# Mutations in a nanobody designed against Gadus Golgi-associated plant pathogenesis-related protein 1-like

The target is Golgi-associated plant pathogenesis-related protein 1-like, from Gadus.

Target sequence: MADESFQQEFLTTHNIYRQMHQSPPLKMSTDLNKSAQSWADHLLDSGIMQHSGSGVGENLYCMSSSAPINLTGKEAVESWYEEVKDYDYNRPGFKGNTGHFTQVVWKETTEVGVGLATDGKRVFVVAQYRPAGNVNVAAYFERNVLPQV

Starting nanobody, numbered sequentially: EVQLVESGGGVVQPGGSLRLSCAASGFTISDYAMYWYRQAAGIERELIAYIGSLGFTFYVDSVKGRFTISRDNSENTMYLQMNSLRAEDTGLYYCARQDGRGGPDVISAEAMDHWGQGTLVTVSS

The two are predicted to dock like this:
Amino acid sequence: MADESFQQEFLTTHNIYRQMHQSPPLKMSTDLNKSAQSWADHLLDSGIMQHSGSGVGENLYCMSSSAPINLTGKEAVESWYEEVKDYDYNRPGFKGNTGHFTQVVWKETTEVGVGLATDGKRVFVVAQYRPAGNVNVAAYFERNVLPQV
Amino acid sequence: EVQLVESGGGVVQPGGSLRLSCAASGFTISDYAMYWYRQAAGIERELIAYIGSLGFTFYVDSVKGRFTISRDNSENTMYLQMNSLRAEDTGLYYCARQDGRGGPDVISAEAMDHWGQGTLVTVSS
């Protein structure tokens, strides 16, 4: 379960990066938290990284090791954001290797929810976003994914 | 051709230190998340630490505060500084690269596309 400390760090990390890209801060949503948590529980149970297909924007993160894993609320967001290095502002659009980053900073997205499921050695993090980002139209990417300031 | 070559392993007393190196060739190390794994006898490889392309770091709890991952982009080399070594740190240490550039969204041994040969660390008991 994503506890309050995890949720707060998760939201704060998003909003730091969003500010760098001129996007308004997100708000945490209770119903998206519940939905994301339900999907995270499913991923842990199945062991398969798969999007929920629920119609919201969605970022997934998985870590596994034979050693115990304890994540804080920022590691998944930092990993998703590192895709900024590969995003080409002169060729806006969706790509698999930048789609996590573009959802994190998507200007028109206003709400986020997060779920965390773990057995101690496998960790699944699910973020869900509303309205969904990554609408694959160049004009939408241009206005929603702005360069760093 | 992508290659990763670890070095710096050896025998050390408990409480001692070692610095491992992972020299990379065939790609630019700063474009990828880079990982240290270790394998003790009879156990599968376990994640120790990683450094992302933007320099973000992660450590498993058992090494946090004792190990430091870093890289020198001018030498195309990643490092693992291991301090306050313990008997349970004994094992074969591998560096690894994950397929694709940018930040990782799946981190597991199965997701790695290139591994080094390993360097042996023995903490004498």

All structures and binding effects described here, however plausible, are computed rather than measured.

## Step 1: Gly52→Tyr and Phe56→Arg

In the binder's CDR2, Gly52 grazes target Glu82, while Phe56 rests against target Tyr17, Glu78 and Glu82. The pair is a predicted loss for binding. The variant cannot be placed reliably, perhaps because tyrosine crowds the interface or arginine sacrifices aromatic packing. The starting design remains the incumbent, the best so far.

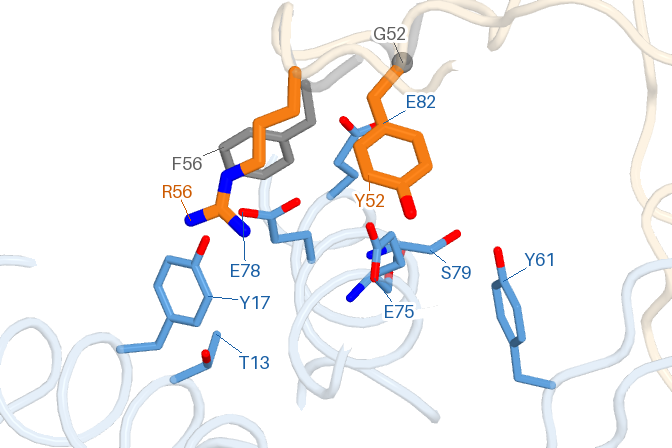
Gly52→Tyr and Phe56→Arg overlaid on the earlier pose, with old side chains gray, new ones orange, and target residues including Tyr17, Glu78 and Glu82 blue. The close-ups each come from a single predicted structure, whose polar contacts are dashed; only those that persist from model to model count as bonds in the text.

## Step 2: Arg101→Tyr and Gly103→Leu

In CDR3, Arg101 brushes target Asp86, and Gly103 skims target Ser79, Glu82 and Glu83. Compared with the incumbent, the mutations produce roughly equivalent predicted binding. Tyr101 packs against Asp86 and Leu103 against Ser79 and Glu82, but binder Leu54 leaves target Tyr81, possibly offsetting these gains. Neither mutation is kept.

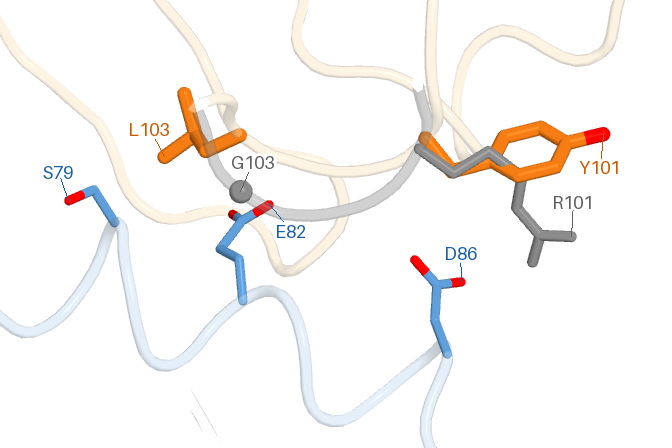
Arg101→Tyr and Gly103→Leu beside target Ser79, Glu82 and Asp86.

## Step 3: Ala33→Tyr and Asp105→Phe

Ala33 in CDR1 has no stable target contact. Asp105 in CDR3 touches and hydrogen-bonds to target His100, and pairs backbone to backbone with target Cys62. With these mutations, the modelled binder holds the target more firmly, and both are kept.

Tyr33 hydrogen-bonds to the target's Ser79 backbone and lies against Glu82. Phe105 retains the backbone pairing and meets target Tyr61, Ser79 and His100. A ring plausibly suits this partly aromatic patch, although either mutation could supply the gain.

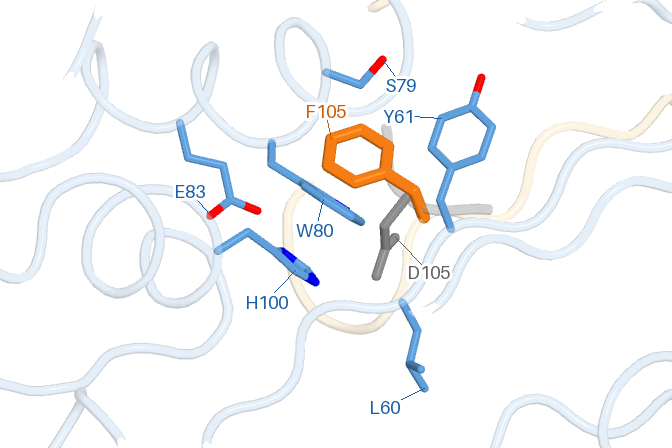
Asp105→Phe among target Tyr61, Ser79, Trp80 and His100.

## Step 4: Gly100→Pro and Ile107→Val

In CDR3, Gly100 lacks a steady partner, while Ile107 contacts target Tyr61 and Met63 and forms backbone hydrogen bonds with Cys62 and Ser64. On this prediction, the mutations make binding stronger, and both carry forward. Val107 keeps all but the Tyr61 contact, and Pro100 gains none. Proline may stiffen the loop, or valine may fit the target strand better.

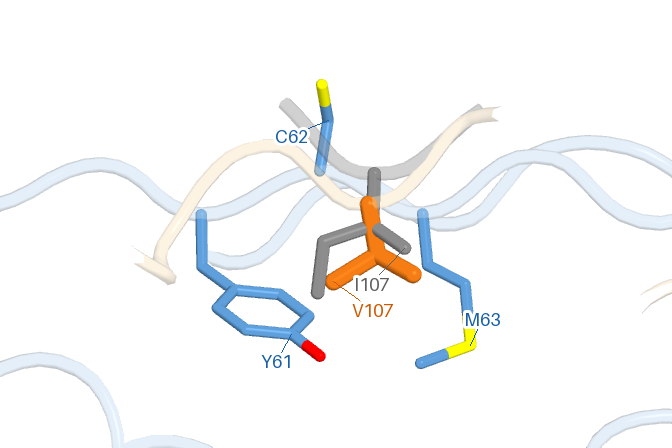
Ile107→Val against target Tyr61, Cys62 and Met63.

## Step 5: Tyr50→Glu and Leu54→Arg

In CDR2, Tyr50 hydrogen-bonds to target Tyr61 and touches Met63. Binder Leu54 meets target Glu82 through packing and a backbone hydrogen bond. After mutation, the binder is expected to hold far more loosely than the incumbent, which stays. No dependable complex emerges, possibly because charged groups are costly to bury at these packing positions.

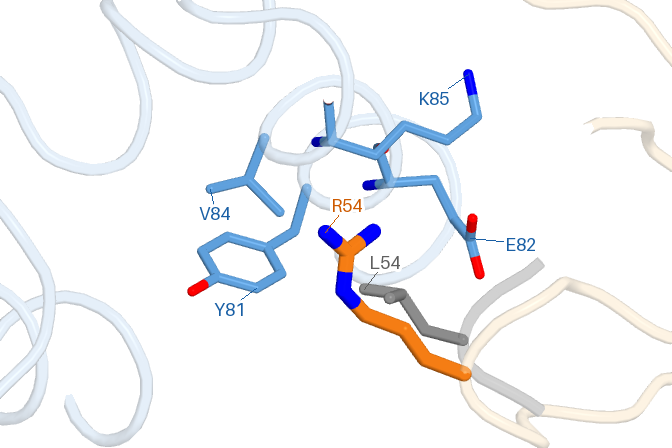
Leu54→Arg overlaid on the earlier pose, near target Tyr81, Glu82 and Lys85.

## Step 6: Pro104→Ser and Phe105→Trp

In the incumbent's CDR3, Pro104 makes no persistent contact, while Phe105 touches target Tyr61 and pairs with the Cys62 backbone. Predicted affinity after these mutations is greatly reduced, and both are dropped. The binding geometry becomes uncertain. Tryptophan may be too large, or serine may loosen the loop.

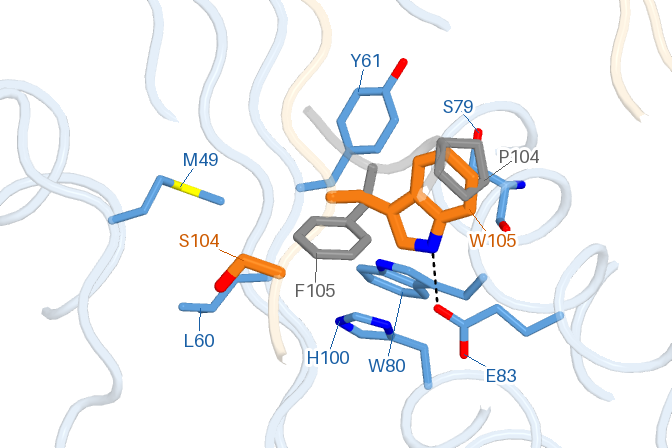
Pro104→Ser and Phe105→Trp near target Met49, Tyr61 and His100.

## Step 7: Ser53→Asn and Phe105→Ser

Ser53 in CDR2 hydrogen-bonds to target Glu82 and touches Lys85, while binder Phe105 adjoins target Tyr61 and Cys62. This pair counts as a heavy predicted loss and is discarded. No convincing placement results. Serine removes a ring that probably aids packing, but asparagine could also disturb the bonding to Glu82.

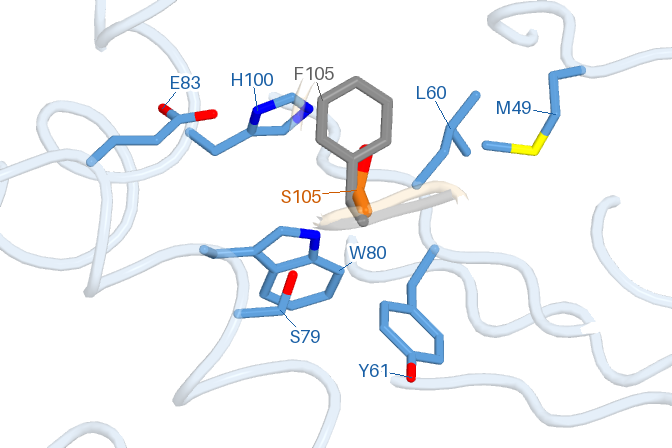
Phe105→Ser near target Tyr61, Trp80 and His100.

## Step 8: Leu54→His and Phe105→Val

Binder Leu54 sits against target Glu82, and binder Phe105 against target Tyr61. Relative to the incumbent, the mutations produce far looser computed binding, and neither is retained. The new contacts cannot be assigned with confidence. Valine may fall short of Tyr61, or histidine may fit poorly against the target helix.

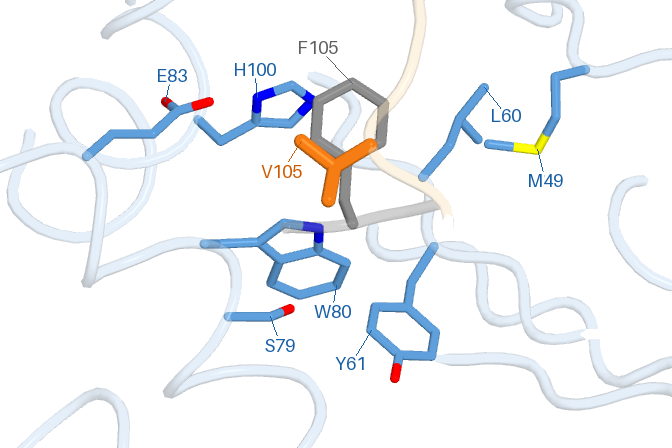
Phe105→Val overlaid on the earlier pose, near target Tyr61 and His100.

## Step 9: Gln98→Gly

Gln98 in CDR3 has no lasting contact with the target. With glycine here, the binder is predicted to grip more firmly and becomes the incumbent. Gly98 also lacks a partner, but the backbone of binder Ser30 gains a hydrogen bond to target Lys85, which binder Ser53 stops packing against. The benefit appears indirect, perhaps arising from loop rearrangement.

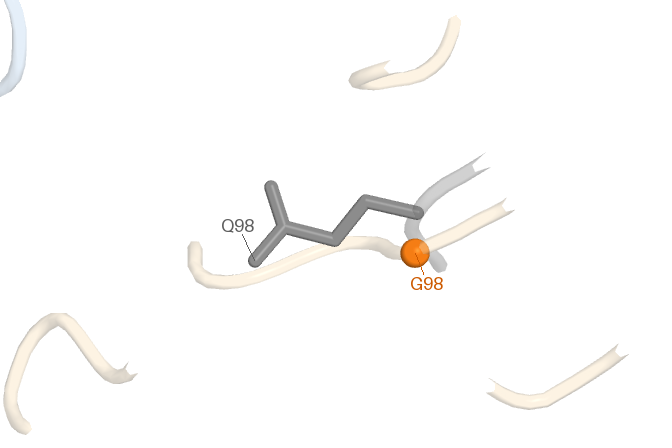
Gln98→Gly, with no target residue close enough to draw.

## Step 10: Leu54→His

Binder Leu54 now lies against target Glu82 and Lys85, with its backbone bonded to Glu82. On this prediction, histidine makes binding much weaker, so leucine stays. The variant finds no reliable orientation, suggesting that a polar ring cannot replace aliphatic packing here. This mutation could also account for step 8, leaving the effect of Val105 unresolved.

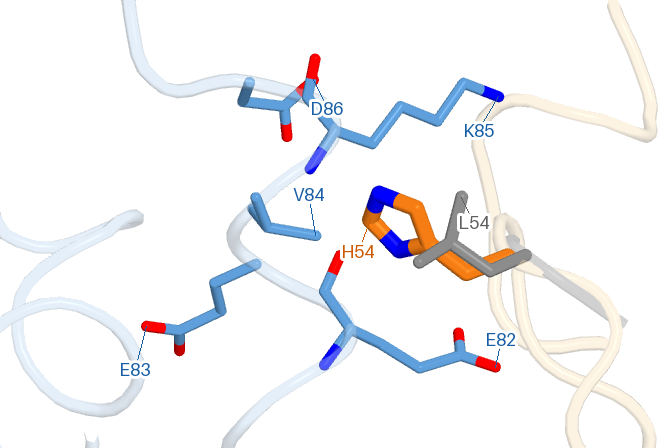
Leu54→His overlaid on the earlier pose, near target Glu82 and Lys85.

## Step 11: Tyr33→Arg

Tyr33 in CDR1 hydrogen-bonds to the target's Ser79 backbone and to Glu82, against which it also rests. After mutation, the modelled binder holds more tightly than the incumbent and replaces it.

Arg33 touches and hydrogen-bonds to Ser79 and forms a salt bridge with Glu82. Binder Leu54 gains contact with target Tyr81, while binder Ser53 and Leu54 lose their hydrogen bonds to Glu82. The charge pairing likely outweighs those losses.

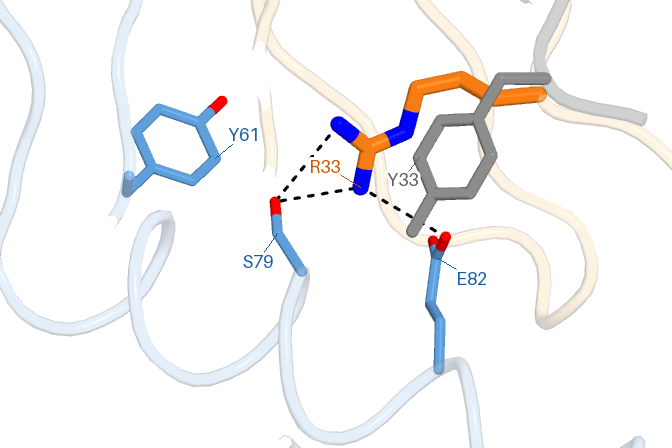
Tyr33→Arg beside target Tyr61, Ser79 and Glu82.

## Step 12: Pro104→Ala and Val107→Ile

In CDR3, Pro104 has no steady partner, while Val107 touches target Met63 and pairs with the Cys62 and Ser64 backbones. Computed affinity after these mutations is sharply reduced, and the incumbent stands.

Ala104 reaches target Met49 and Leu60, and Ile107 adds target Tyr61, so the contacts do not explain the decline. Lost proline rigidity or crowding by isoleucine might contribute.

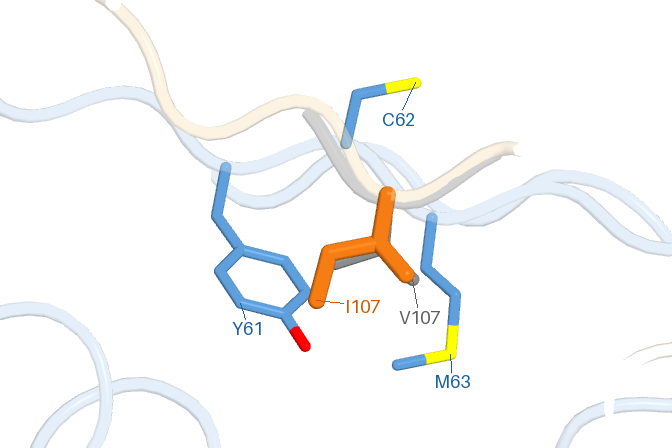
Val107→Ile against target Tyr61, Cys62 and Met63.

## Step 13: Gly102→Ile

Gly102 in CDR3 does not consistently touch the target. The mutation is a predicted win for binding and is kept. Ile102 makes no stable contact either, but binder Ser53 gains packing and a backbone hydrogen bond with target Glu82, while binder Phe56 leaves target Tyr81 and Glu82. A branched residue may restrict the loop to a favorable shape.

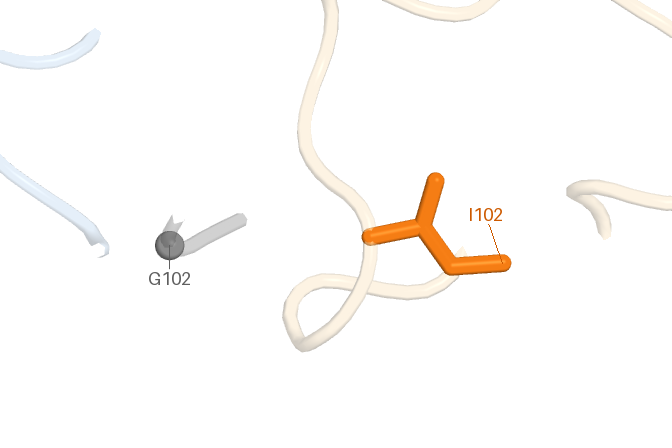
Gly102→Ile with the old binder overlaid on the new pose and no target residue near enough to draw.

## Step 14: Gly52→Lys and Val107→Gln

Binder Gly52 lightly touches target Glu82, and binder Val107 runs along target Cys62, Met63 and Ser64. Against the incumbent, the mutations yield much looser predicted binding and are rejected. The complex has no well-defined arrangement. Lysine may lack room despite the nearby acid, or polar glutamine may suit Met63 poorly.

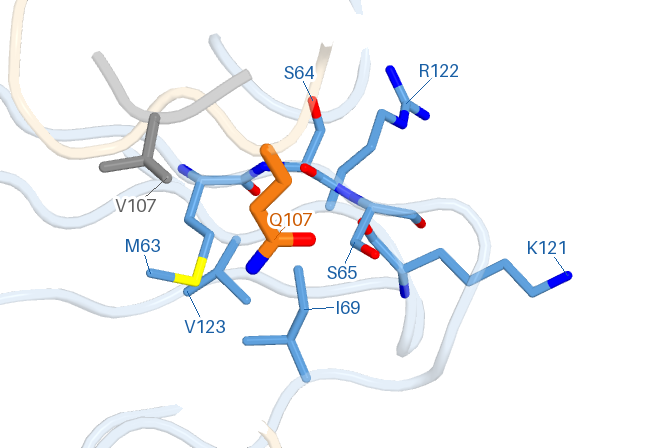
Val107→Gln overlaid on the earlier pose, near target Met63, Ser64 and Ser65.

## Step 15: Val107→Glu

Binder Val107 contacts target Met63 between its backbone bonds to Cys62 and Ser64. With glutamate, the binder is expected to hold far less firmly, so valine remains.

Glu107 preserves those contacts and adds target Tyr61. Elsewhere, target Glu82 trades packing with binder Ser53 and Pro104 for Phe56, and binder Phe105 loses target Met49. Placing a charge against a hydrophobic surface is a likely penalty.

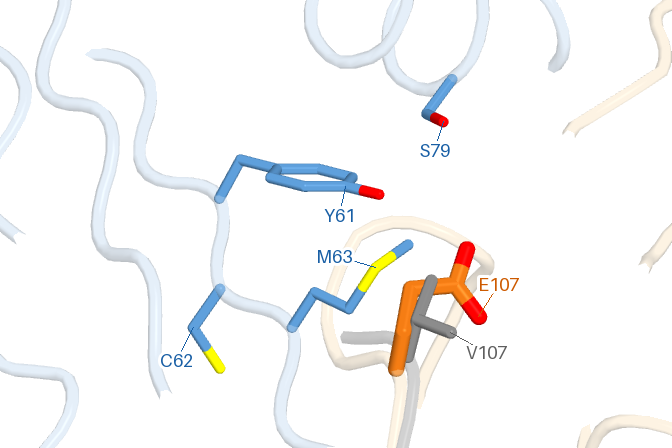
Val107→Glu against target Tyr61, Cys62 and Met63.

## Step 16: Phe58→Ile

Phe58 in CDR2 spans target Met63, Leu71 and Glu75. On this prediction, isoleucine makes binding far weaker and is not adopted. Ile58 reaches only Glu75, binder Asp31 loses its backbone bond to target Lys85, and binder Ser53 disengages from target Glu82. The broad ring seems necessary to cover this patch.

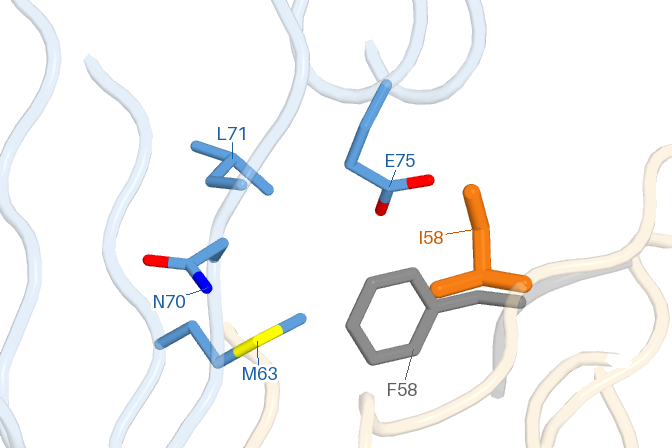
Phe58→Ile near target Met63, Leu71 and Glu75.

## Final design

The best design overall is the incumbent from step 13: EVQLVESGGGVVQPGGSLRLSCAASGFTISDYRMYWYRQAAGIERELIAYIGSLGFTFYVDSVKGRFTISRDNSENTMYLQMNSLRAEDTGLYYCARGDPRIGPFVVSAEAMDHWGQGTLVTVSS

It carries Ala33→Arg, Gln98→Gly, Gly100→Pro, Gly102→Ile, Asp105→Phe and Ile107→Val. Its predicted binding is far better than that of the starting design, and its interface is modelled with confidence.

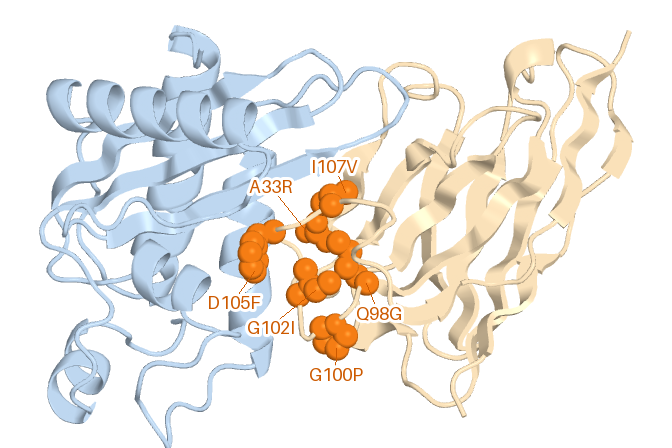
The final complex, with the target pale blue, the binder pale orange and side chains that differ from the start as orange spheres.

## What the target wants from a binder

Along the target strand, the predictions favor a CDR3 backbone paired with Cys62 and Ser64 and flanked by hydrophobic side chains. Binder Phe105 meets target Met49, Tyr61 and His100, although its contribution is never isolated. Binder Leu47, Phe58 and Val107 gather around target Met63, with an aromatic ring preferred at position 58 and a small nonpolar group at 107.

Along the target helix, they favor binder Arg33 paired with target Glu82, aliphatic Leu54 against target Tyr81 and Glu82, and probably aromatic Phe56 against target Glu78 and nearby Tyr17. Binder Gly98 and Ile102 appear to help through loop shape rather than direct contact.

In the binder, the predictions disfavor His54, Ile58 and Glu107 individually. Bulk at position 52, charge at 50, 54 or 56, and replacement of Pro104 or Phe105 are suspect only from paired mutations. Added contacts alone do not ensure better predicted binding.